# Editing a nanobody against a Chryseobacterium GLPGLI family protein

The starting design was a 119-residue nanobody set against a GLPGLI family protein from Chryseobacterium, touching it with all three CDR loops and part of the framework. Every structure here was computed, and every binding outcome is a prediction from those models rather than a measurement.

Target sequence: METEGNMGVENKFYVKKNLAQKRTEKVITYLGTDYLLPVEEILNWNITSEQKLIGKYKSQKAETNYGGRNWIAWFTSELPFADGPYIFSGLPGLIVSIQDSNNEYSFNLIEVKKGGNIFDARKKTVKIDWKKYEALAKSYFNDPFDINSKGWKTATFTDPKGNTVDISVKNKEIQNSILLKNNPIELNHKINY

Starting nanobody: EVQLVESGGGLVQPGGSLRLSCAASGRILSIRSMGWFRQAPGQEREFVALIVWIGGLMDYSDSAKGRFTISRDNAKNTVYLQMNSLKPEDTGVYFCAARVGGLESGFYWGQGTQVTVSS

In silico complex, binder last:
Amino acid sequence: METEGNMGVENKFYVKKNLAQKRTEKVITYLGTDYLLPVEEILNWNITSEQKLIGKYKSQKAETNYGGRNWIAWFTSELPFADGPYIFSGLPGLIVSIQDSNNEYSFNLIEVKKGGNIFDARKKTVKIDWKKYEALAKSYFNDPFDINSKGWKTATFTDPKGNTVDISVKNKEIQNSILLKNNPIELNHKINY
Amino acid sequence: EVQLVESGGGLVQPGGSLRLSCAASGRILSIRSMGWFRQAPGQEREFVALIVWIGGLMDYSDSAKGRFTISRDNAKNTVYLQMNSLKPEDTGVYFCAARVGGLESGFYWGQGTQVTVSS
Repeated sequence: METEGNMGVENKFYVKKNLAQKRTEKVITYLGTDYLLPVEEILNWNITSEQKLIGKYKSQKAETNYGGRNWIAWFTSELPFADGPYIFSGLPGLIVSIQDSNNEYSFNLIEVKKGGNIFDARKKTVKIDWKKYEALAKSYFNDPFDINSKGWKTATFTDPKGNTVDISVKNKEIQNSILLKNNPIELNHKINY
Repeated sequence: EVQLVESGGGLVQPGGSLRLSCAASGRILSIRSMGWFRQAPGQEREFVALIVWIGGLMDYSDSAKGRFTISRDNAKNTVYLQMNSLKPEDTGVYFCAARVGGLESGFYWGQGTQVTVSS
């Protein structure tokens, strides 16, 4: 987890795919807890006849809409896995390149290796939906350090180095960072802070 | 449900030291802050120390400053209170408290651990 003071709801994410059951779940870490958010939007691919070579792979163009964005993918049947980066899957071959039409997000295959030790970061998780995700994100935004809790009856704070901390300044810094970075992949679930 | 388990209390002579521990457990935890209160017989429960989980921000009561140190172990969801230069006035039951966020949000208390400072 990021430790430089910006502990936003989504610092990093995993995507868990079960291709046989066509189930995709996004893992979001919030204050040390992993939440599972089912990806229920269905990918409807329009496979075109356009082809090109990407690296050493003969690739075919396909298009879809996801998250309020238009996506252009290139997939190769030379790698017979109906998979891809992030939540993208379901083409008759591996996605070797995909980007949105506004070029704000781009995923590119760098290397394919056989085997290897798959890091399993999966701990116990809690399922949530987008409504609960928004509630968690807004709760953090409104009080990132949760210092307005009435239980503690606290007055002043110091950081681990002994410096006095102005919490109102720290809150504004976090809030401004969240607002500046508010351009998610899923625009249809963009949070209005 | 969130449970807090304290340990490390006991009998110590004036000037001695004790280290209290409090481990938080539950199905899924979003610890926001943890800390300590204490209560002497016939007295109100009083704040001792607090650590905010994100950023490690700390606060101490006037009576704890300079003698007590709060710290945490993120991997174990555990908070510690190192109590040095103990005085008879520090005698009481020390309660762990935690503020939990997320889906099980709330303010939770442990059962307490006795600290007795006497000759």

Residues are numbered sequentially along each chain, not by an antibody scheme. The nanobody's S33, F37, F47, L50, A97 and F107 surrounded target W152. In CDR2, V52 and L57 lay against target F145 and F157, while M58 made a backbone-to-backbone hydrogen bond with target T158. CDR1 reached target L31, T33 and Y35, and R99 in CDR3 formed a salt bridge with target D146.

Each step edited the working design, meaning the best nanobody so far.

## Step 1: G35E and L57F

With G35E and L57F introduced, the prediction was a large loss of binding. In CDR1, G35 had only grazed target W152, while L57 had rested against target F145, F157, D159 and V165. The variant could not be placed reliably, so its contacts were unknown. A charged side chain beside the tryptophan or a bulky ring in CDR2 could have been responsible. Neither edit was kept.

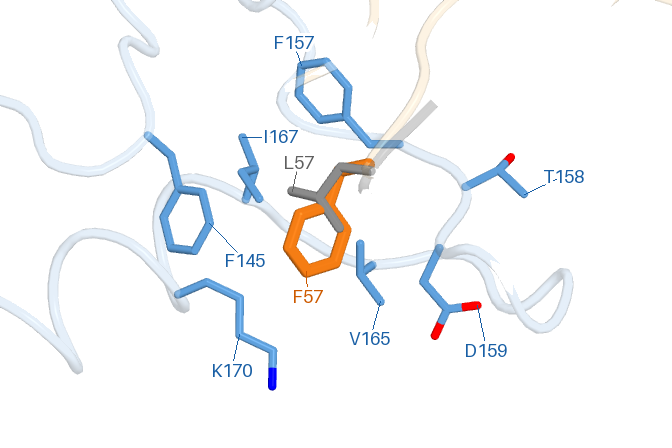
L57F near target F145, F157, D159 and V165, with the old side chain gray, the new one orange and target residues blue. In every panel, a dashed line is a polar contact in that particular model; the text follows the consensus of the predictions, so the two can differ.

## Step 2: L50T

In the L50T variant, predicted recognition of the target was poorer than in the working design. This CDR2 leucine had touched both W152 and F157 on the target, whereas threonine reached only W152. A shorter, more polar side chain probably filled the space between the rings less well. Leucine stayed.

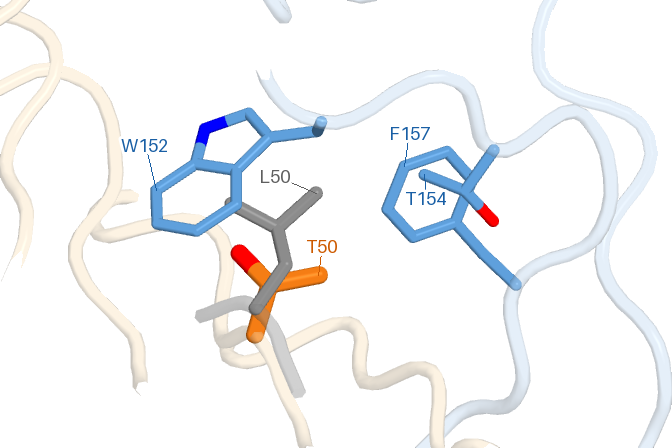
L50T beside target W152, T154 and F157.

## Step 3: S33G and L103G

The binder bearing S33G and L103G was predicted to fall far short of the working design. S33 in CDR1 had nestled against target W152 and hydrogen-bonded to it, and L103 in CDR3 had leaned on target Y35. No dependable arrangement emerged for the variant. Glycine removes those side chains and can loosen loops, so either edit might have done the damage. Both were dropped.

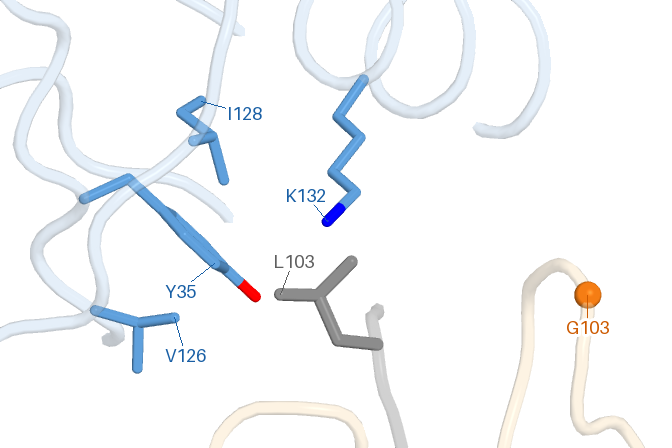
L103G near target Y35, V126, I128 and K132, with the variant laid onto the earlier design's pose.

## Step 4: V52F and D59K

For the variant with V52F and D59K, computed affinity declined sharply. Both CDR2 residues had touched target F157, and V52 had also met F145. The new complex was too uncertain to read. Phenylalanine may have crowded the target's rings, or the charge reversal may have been unwelcome, and the pair was discarded.

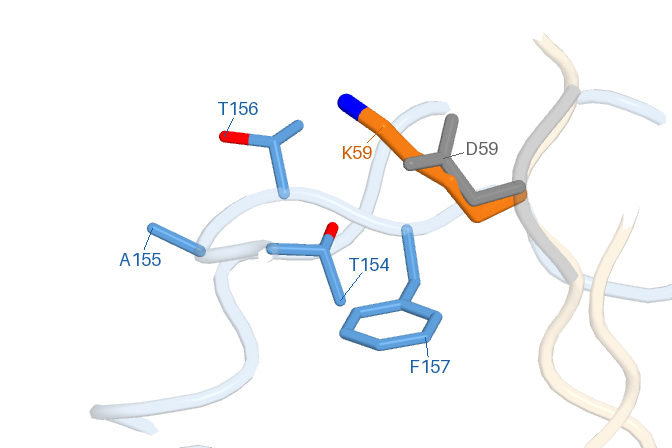
D59K beside target T154, A155, T156 and F157.

## Step 5: L50G

The call on L50G was much weaker predicted binding than the working design's. Glycine left no side chain where leucine had met target W152 and F157, and the model found no convincing fit. Together with the milder loss for threonine, this suggested that position 50 needed hydrophobic bulk. Leucine again stayed.

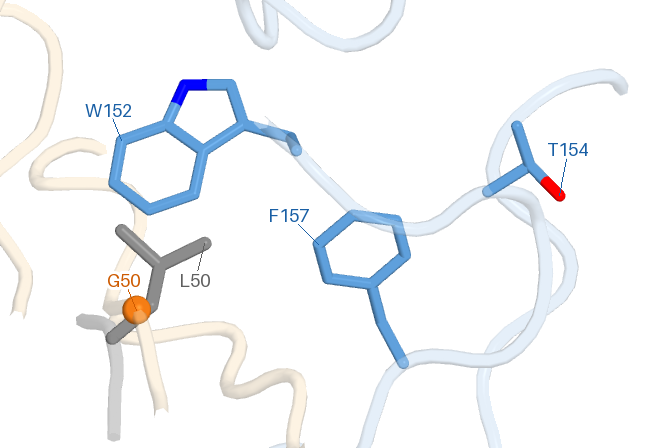
L50G beside target W152, T154 and F157.

## Step 6: L50M and G106A

With L50M and G106A introduced, the predicted verdict was an improvement. Methionine retained the contacts with target W152 and F157 and added T154. Position 106 in CDR3 had no consistent target contact before or after. Elsewhere, binder L103 gained target L136, while binder I28 lost target V126 and binder L29 lost its backbone hydrogen bond to target T33.

Methionine's longer, flexible chain plausibly suited the space beside the tryptophan, although alanine could have helped by shaping CDR3. Both edits entered the working design.

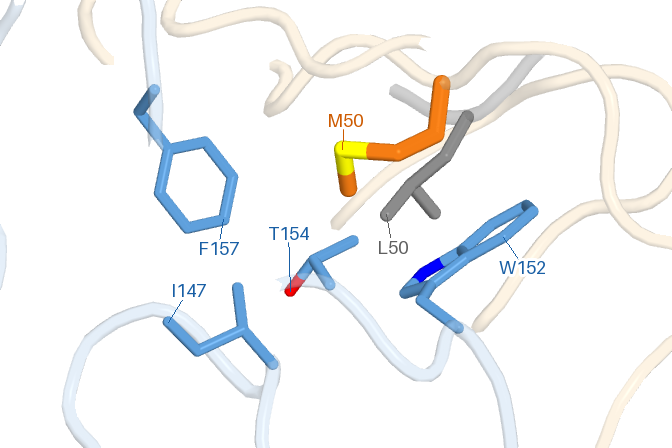
L50M among target I147, W152, T154 and F157.

## Step 7: G102T

In the G102T variant, modelled recognition was about equal to that of the working design. This CDR3 glycine had skimmed target L31, Y35 and L136, and threonine only brushed the latter two. Binder L103 gained target A135 as binder R32 lost target L31, apparently an even trade. The edit was not carried forward.

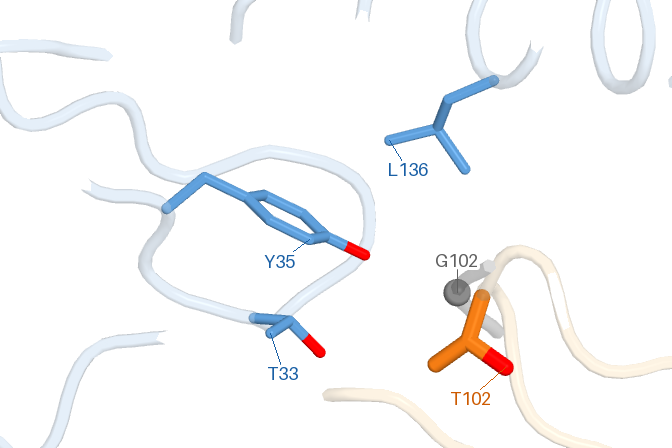
G102T near target T33, Y35 and L136.

## Step 8: G35Q

The binder bearing G35Q was predicted to perform far below the working design. Glycine had made only glancing contact with target W152, yet glutamine left the complex without a trustworthy structure. Since glutamine is neutral, lack of room was a likelier cause than charge, a reading that also fits G35E in step 1. Glycine was retained.

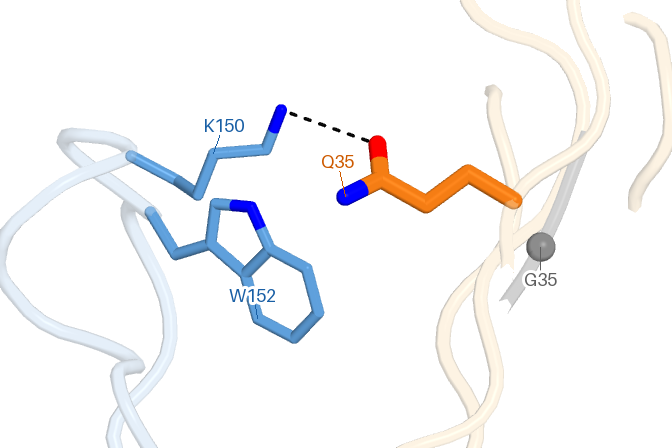
G35Q beside target K150 and W152.

## Step 9: G56E

For the G56E variant, expected affinity held roughly steady. The CDR2 glycine had lightly touched target T158, D159 and P160, and glutamate settled against P160. Binder I54 gained target F145, while binder A97 lost target W152. The added contacts seemed to bring no net benefit, and the working design stood.

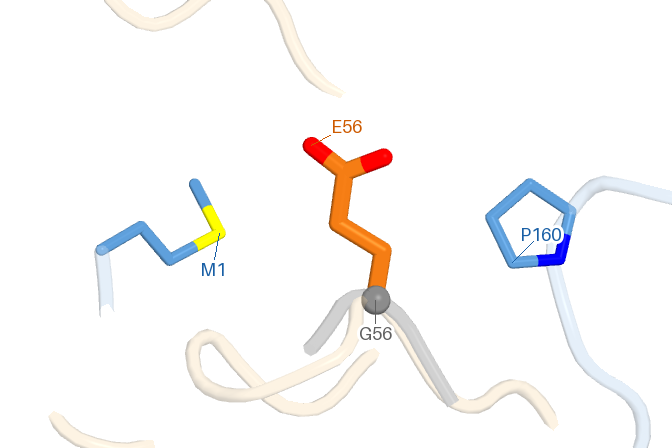
G56E near target M1 and P160.

## Step 10: M34L

For M34L, the call was essentially unchanged predicted binding. Methionine and leucine at this CDR1 position each just brushed target W152, so exchanging one hydrophobic residue for another probably altered little at the interface. Methionine stayed.

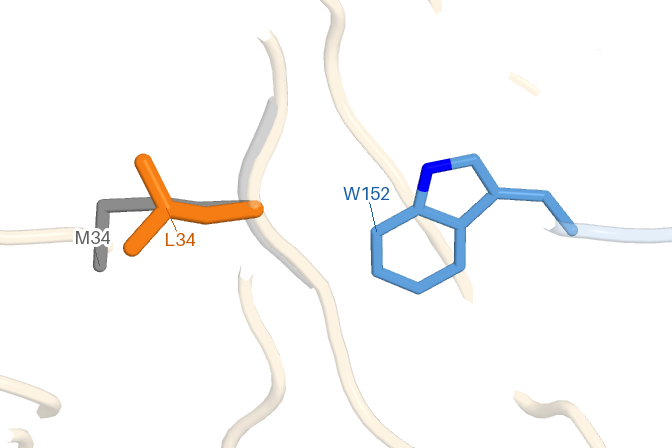
M34L near target W152.

## Step 11: R32W

With R32W introduced, binding was predicted to be impaired. The CDR1 arginine had lain against target L31 and D146 and hydrogen-bonded to the backbone of P144. Tryptophan kept L31 but otherwise met target S139 and Y140, and the nanobody shifted. Binder S33 gained a hydrogen bond to target D146, while binder R99 and L103 lost target W152 and L136, respectively.

An aromatic ring was apparently a poor substitute for a flexible, positive hydrogen-bond donor beside this acidic loop. Arginine was kept.

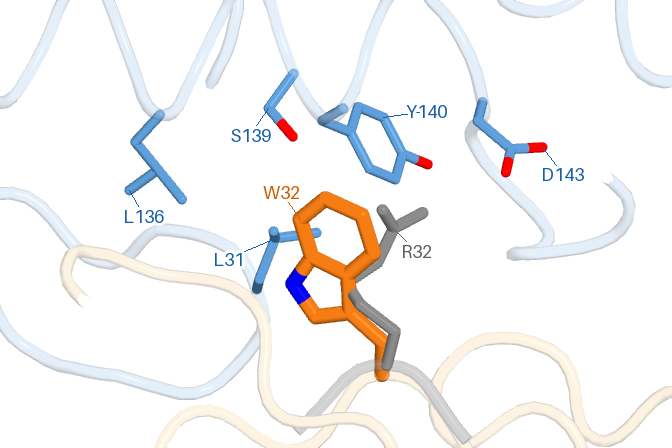
R32W near target L31, S139 and Y140, with the old binder laid onto the new pose.

## Step 12: I54R

In the I54R variant, predicted recognition improved over the working design. By this stage the CDR2 isoleucine had no persistent target contact. Arginine reached target E4, F145 and I174, forming a salt bridge with E4 and a hydrogen bond to Y140. Binder S30 also gained a hydrogen bond to the backbone of target L31, while binder A97 lost target W152.

Arginine likely suited this mixed surface because its long stem can lie against hydrophobic groups while its tip finds polar partners. I54R joined the working design.

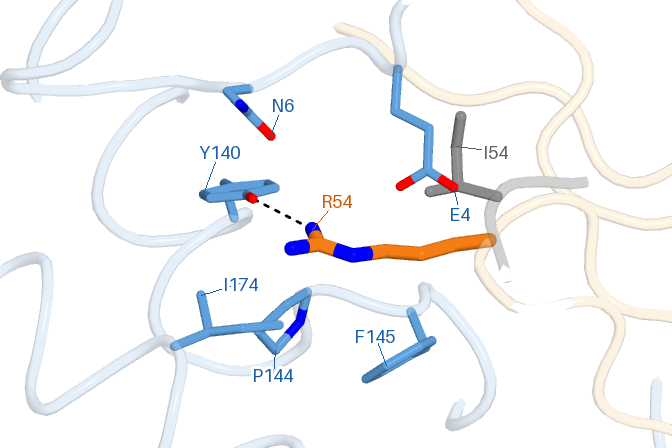
I54R among target E4, Y140, F145 and I174.

## Step 13: V52I and S105P

The binder bearing V52I and S105P was predicted to outperform the working design. V52 had touched target F145 and I147, and isoleucine extended that reach to F157. Neither serine nor proline at CDR3 position 105 held a target contact. Binder M50 lost target F157, R54 lost its salt bridge, and S30 lost its bond to target L31. Binder R27 came near the similarly charged target K124.

These mixed changes did not clearly explain the gain. Isoleucine may have fitted the hydrophobic patch more snugly, or proline may have stiffened CDR3. Both were carried forward.

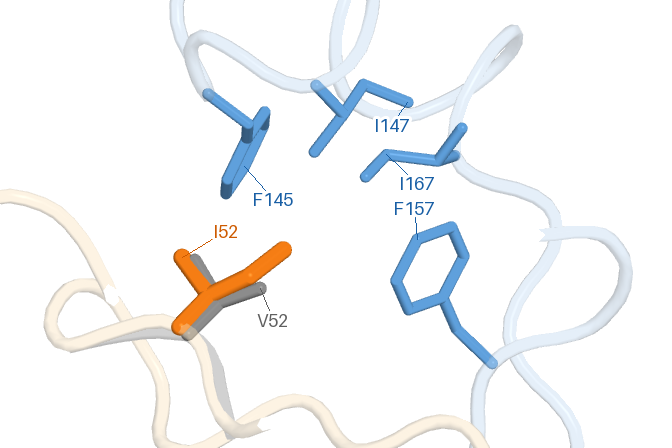
V52I among target F145, I147, F157 and I167.

## Step 14: S33A and R54P

For the variant with S33A and R54P, modelled affinity fell steeply. Alanine gave up serine's hydrogen bond and close contact with target W152. Proline kept target F145 but lost I174 and the hydrogen bond to Y140. A new salt bridge between binder R32 and target D146 evidently did not compensate. Either edit could have driven the loss, and neither was kept.

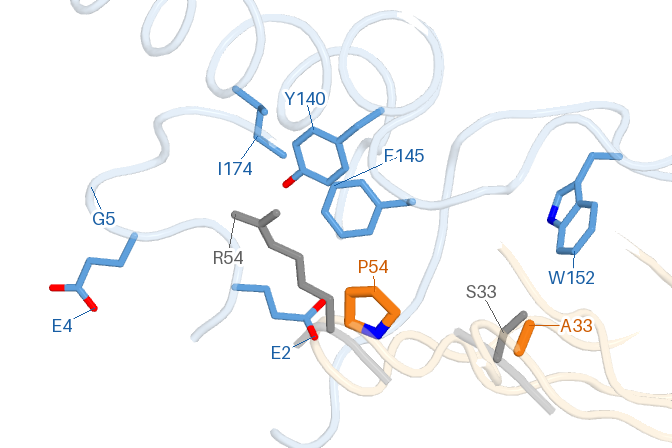
R54P and S33A with target Y140, F145, W152 and I174.

## Step 15: R32N and G102R

The call on R32N with G102R was greatly weakened predicted binding. R32 had touched target L31 and D146, with a salt bridge to E4 and a hydrogen bond to the P144 backbone. The shorter asparagine scarcely reached D146. The new R102 met target L31, L136 and Y140 and hydrogen-bonded to the backbones of D143 and P144.

Binder S30 replaced R27 in bonding to target T33, R27 left target K124, and binder R99 traded its close fit against target D146 for a hydrogen bond to S149. An arginine arriving from CDR3 seemingly could not replace the one in CDR1, though it may also have been harmful itself. Both edits were dropped.

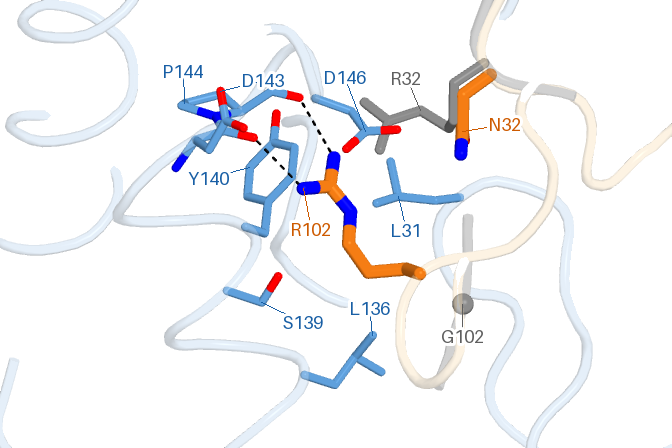
G102R and R32N with target L31, Y140, D143, P144 and D146.

## The design with L50M, V52I, I54R, S105P and G106A

The best design came from step 13. It was predicted to bind far better than the start, and its interface was modelled with confidence.

Final nanobody: EVQLVESGGGLVQPGGSLRLSCAASGRILSIRSMGWFRQAPGQEREFVAMIIWRGGLMDYSDSAKGRFTISRDNAKNTVYLQMNSLKPEDTGVYFCAARVGGLEPAFYWGQGTQVTVSS

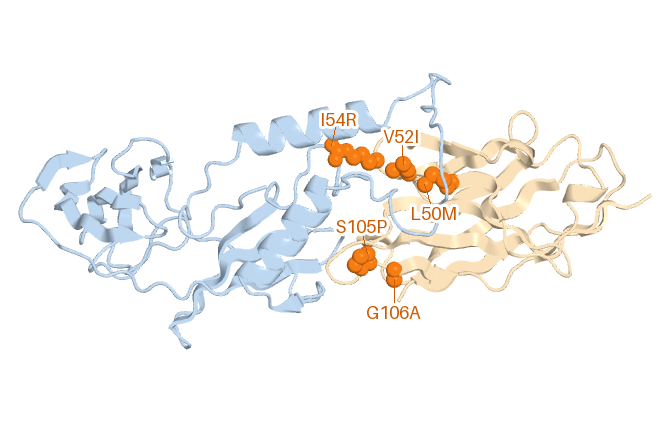
The whole final complex, with the target pale blue, the binder pale orange and side chains that differ from the start as orange spheres.

## What this target wants from a binder

The predictions favored a close enclosure of target W152, built from binder F37, F47 and F107, a small hydrogen-bonding serine at 33 and a substantial hydrophobic residue at 50. Against target F145 and F157, the best design used aliphatic side chains at binder positions 52 and 57. M50 and I52 each arrived with a CDR3 edit, A106 and P105 respectively, so the credit belongs to the pairs.

The models also favored arginine at binder position 32, beside target P144 and D146, and at 54, reaching target Y140 and F145. Binder R99's salt bridge and M58's backbone bond appeared in both the starting and final designs, but neither residue was edited. The substitutions M34L, G56E and G102T made little predicted difference.

The predictions argued against shrinking binder position 50, replacing R32 with tryptophan or putting a long side chain at G35. Less certainly, because the edits came in pairs, they also warned against phenylalanine at 52 or 57, lysine at 59, proline at 54 and removing the hydroxyl of S33.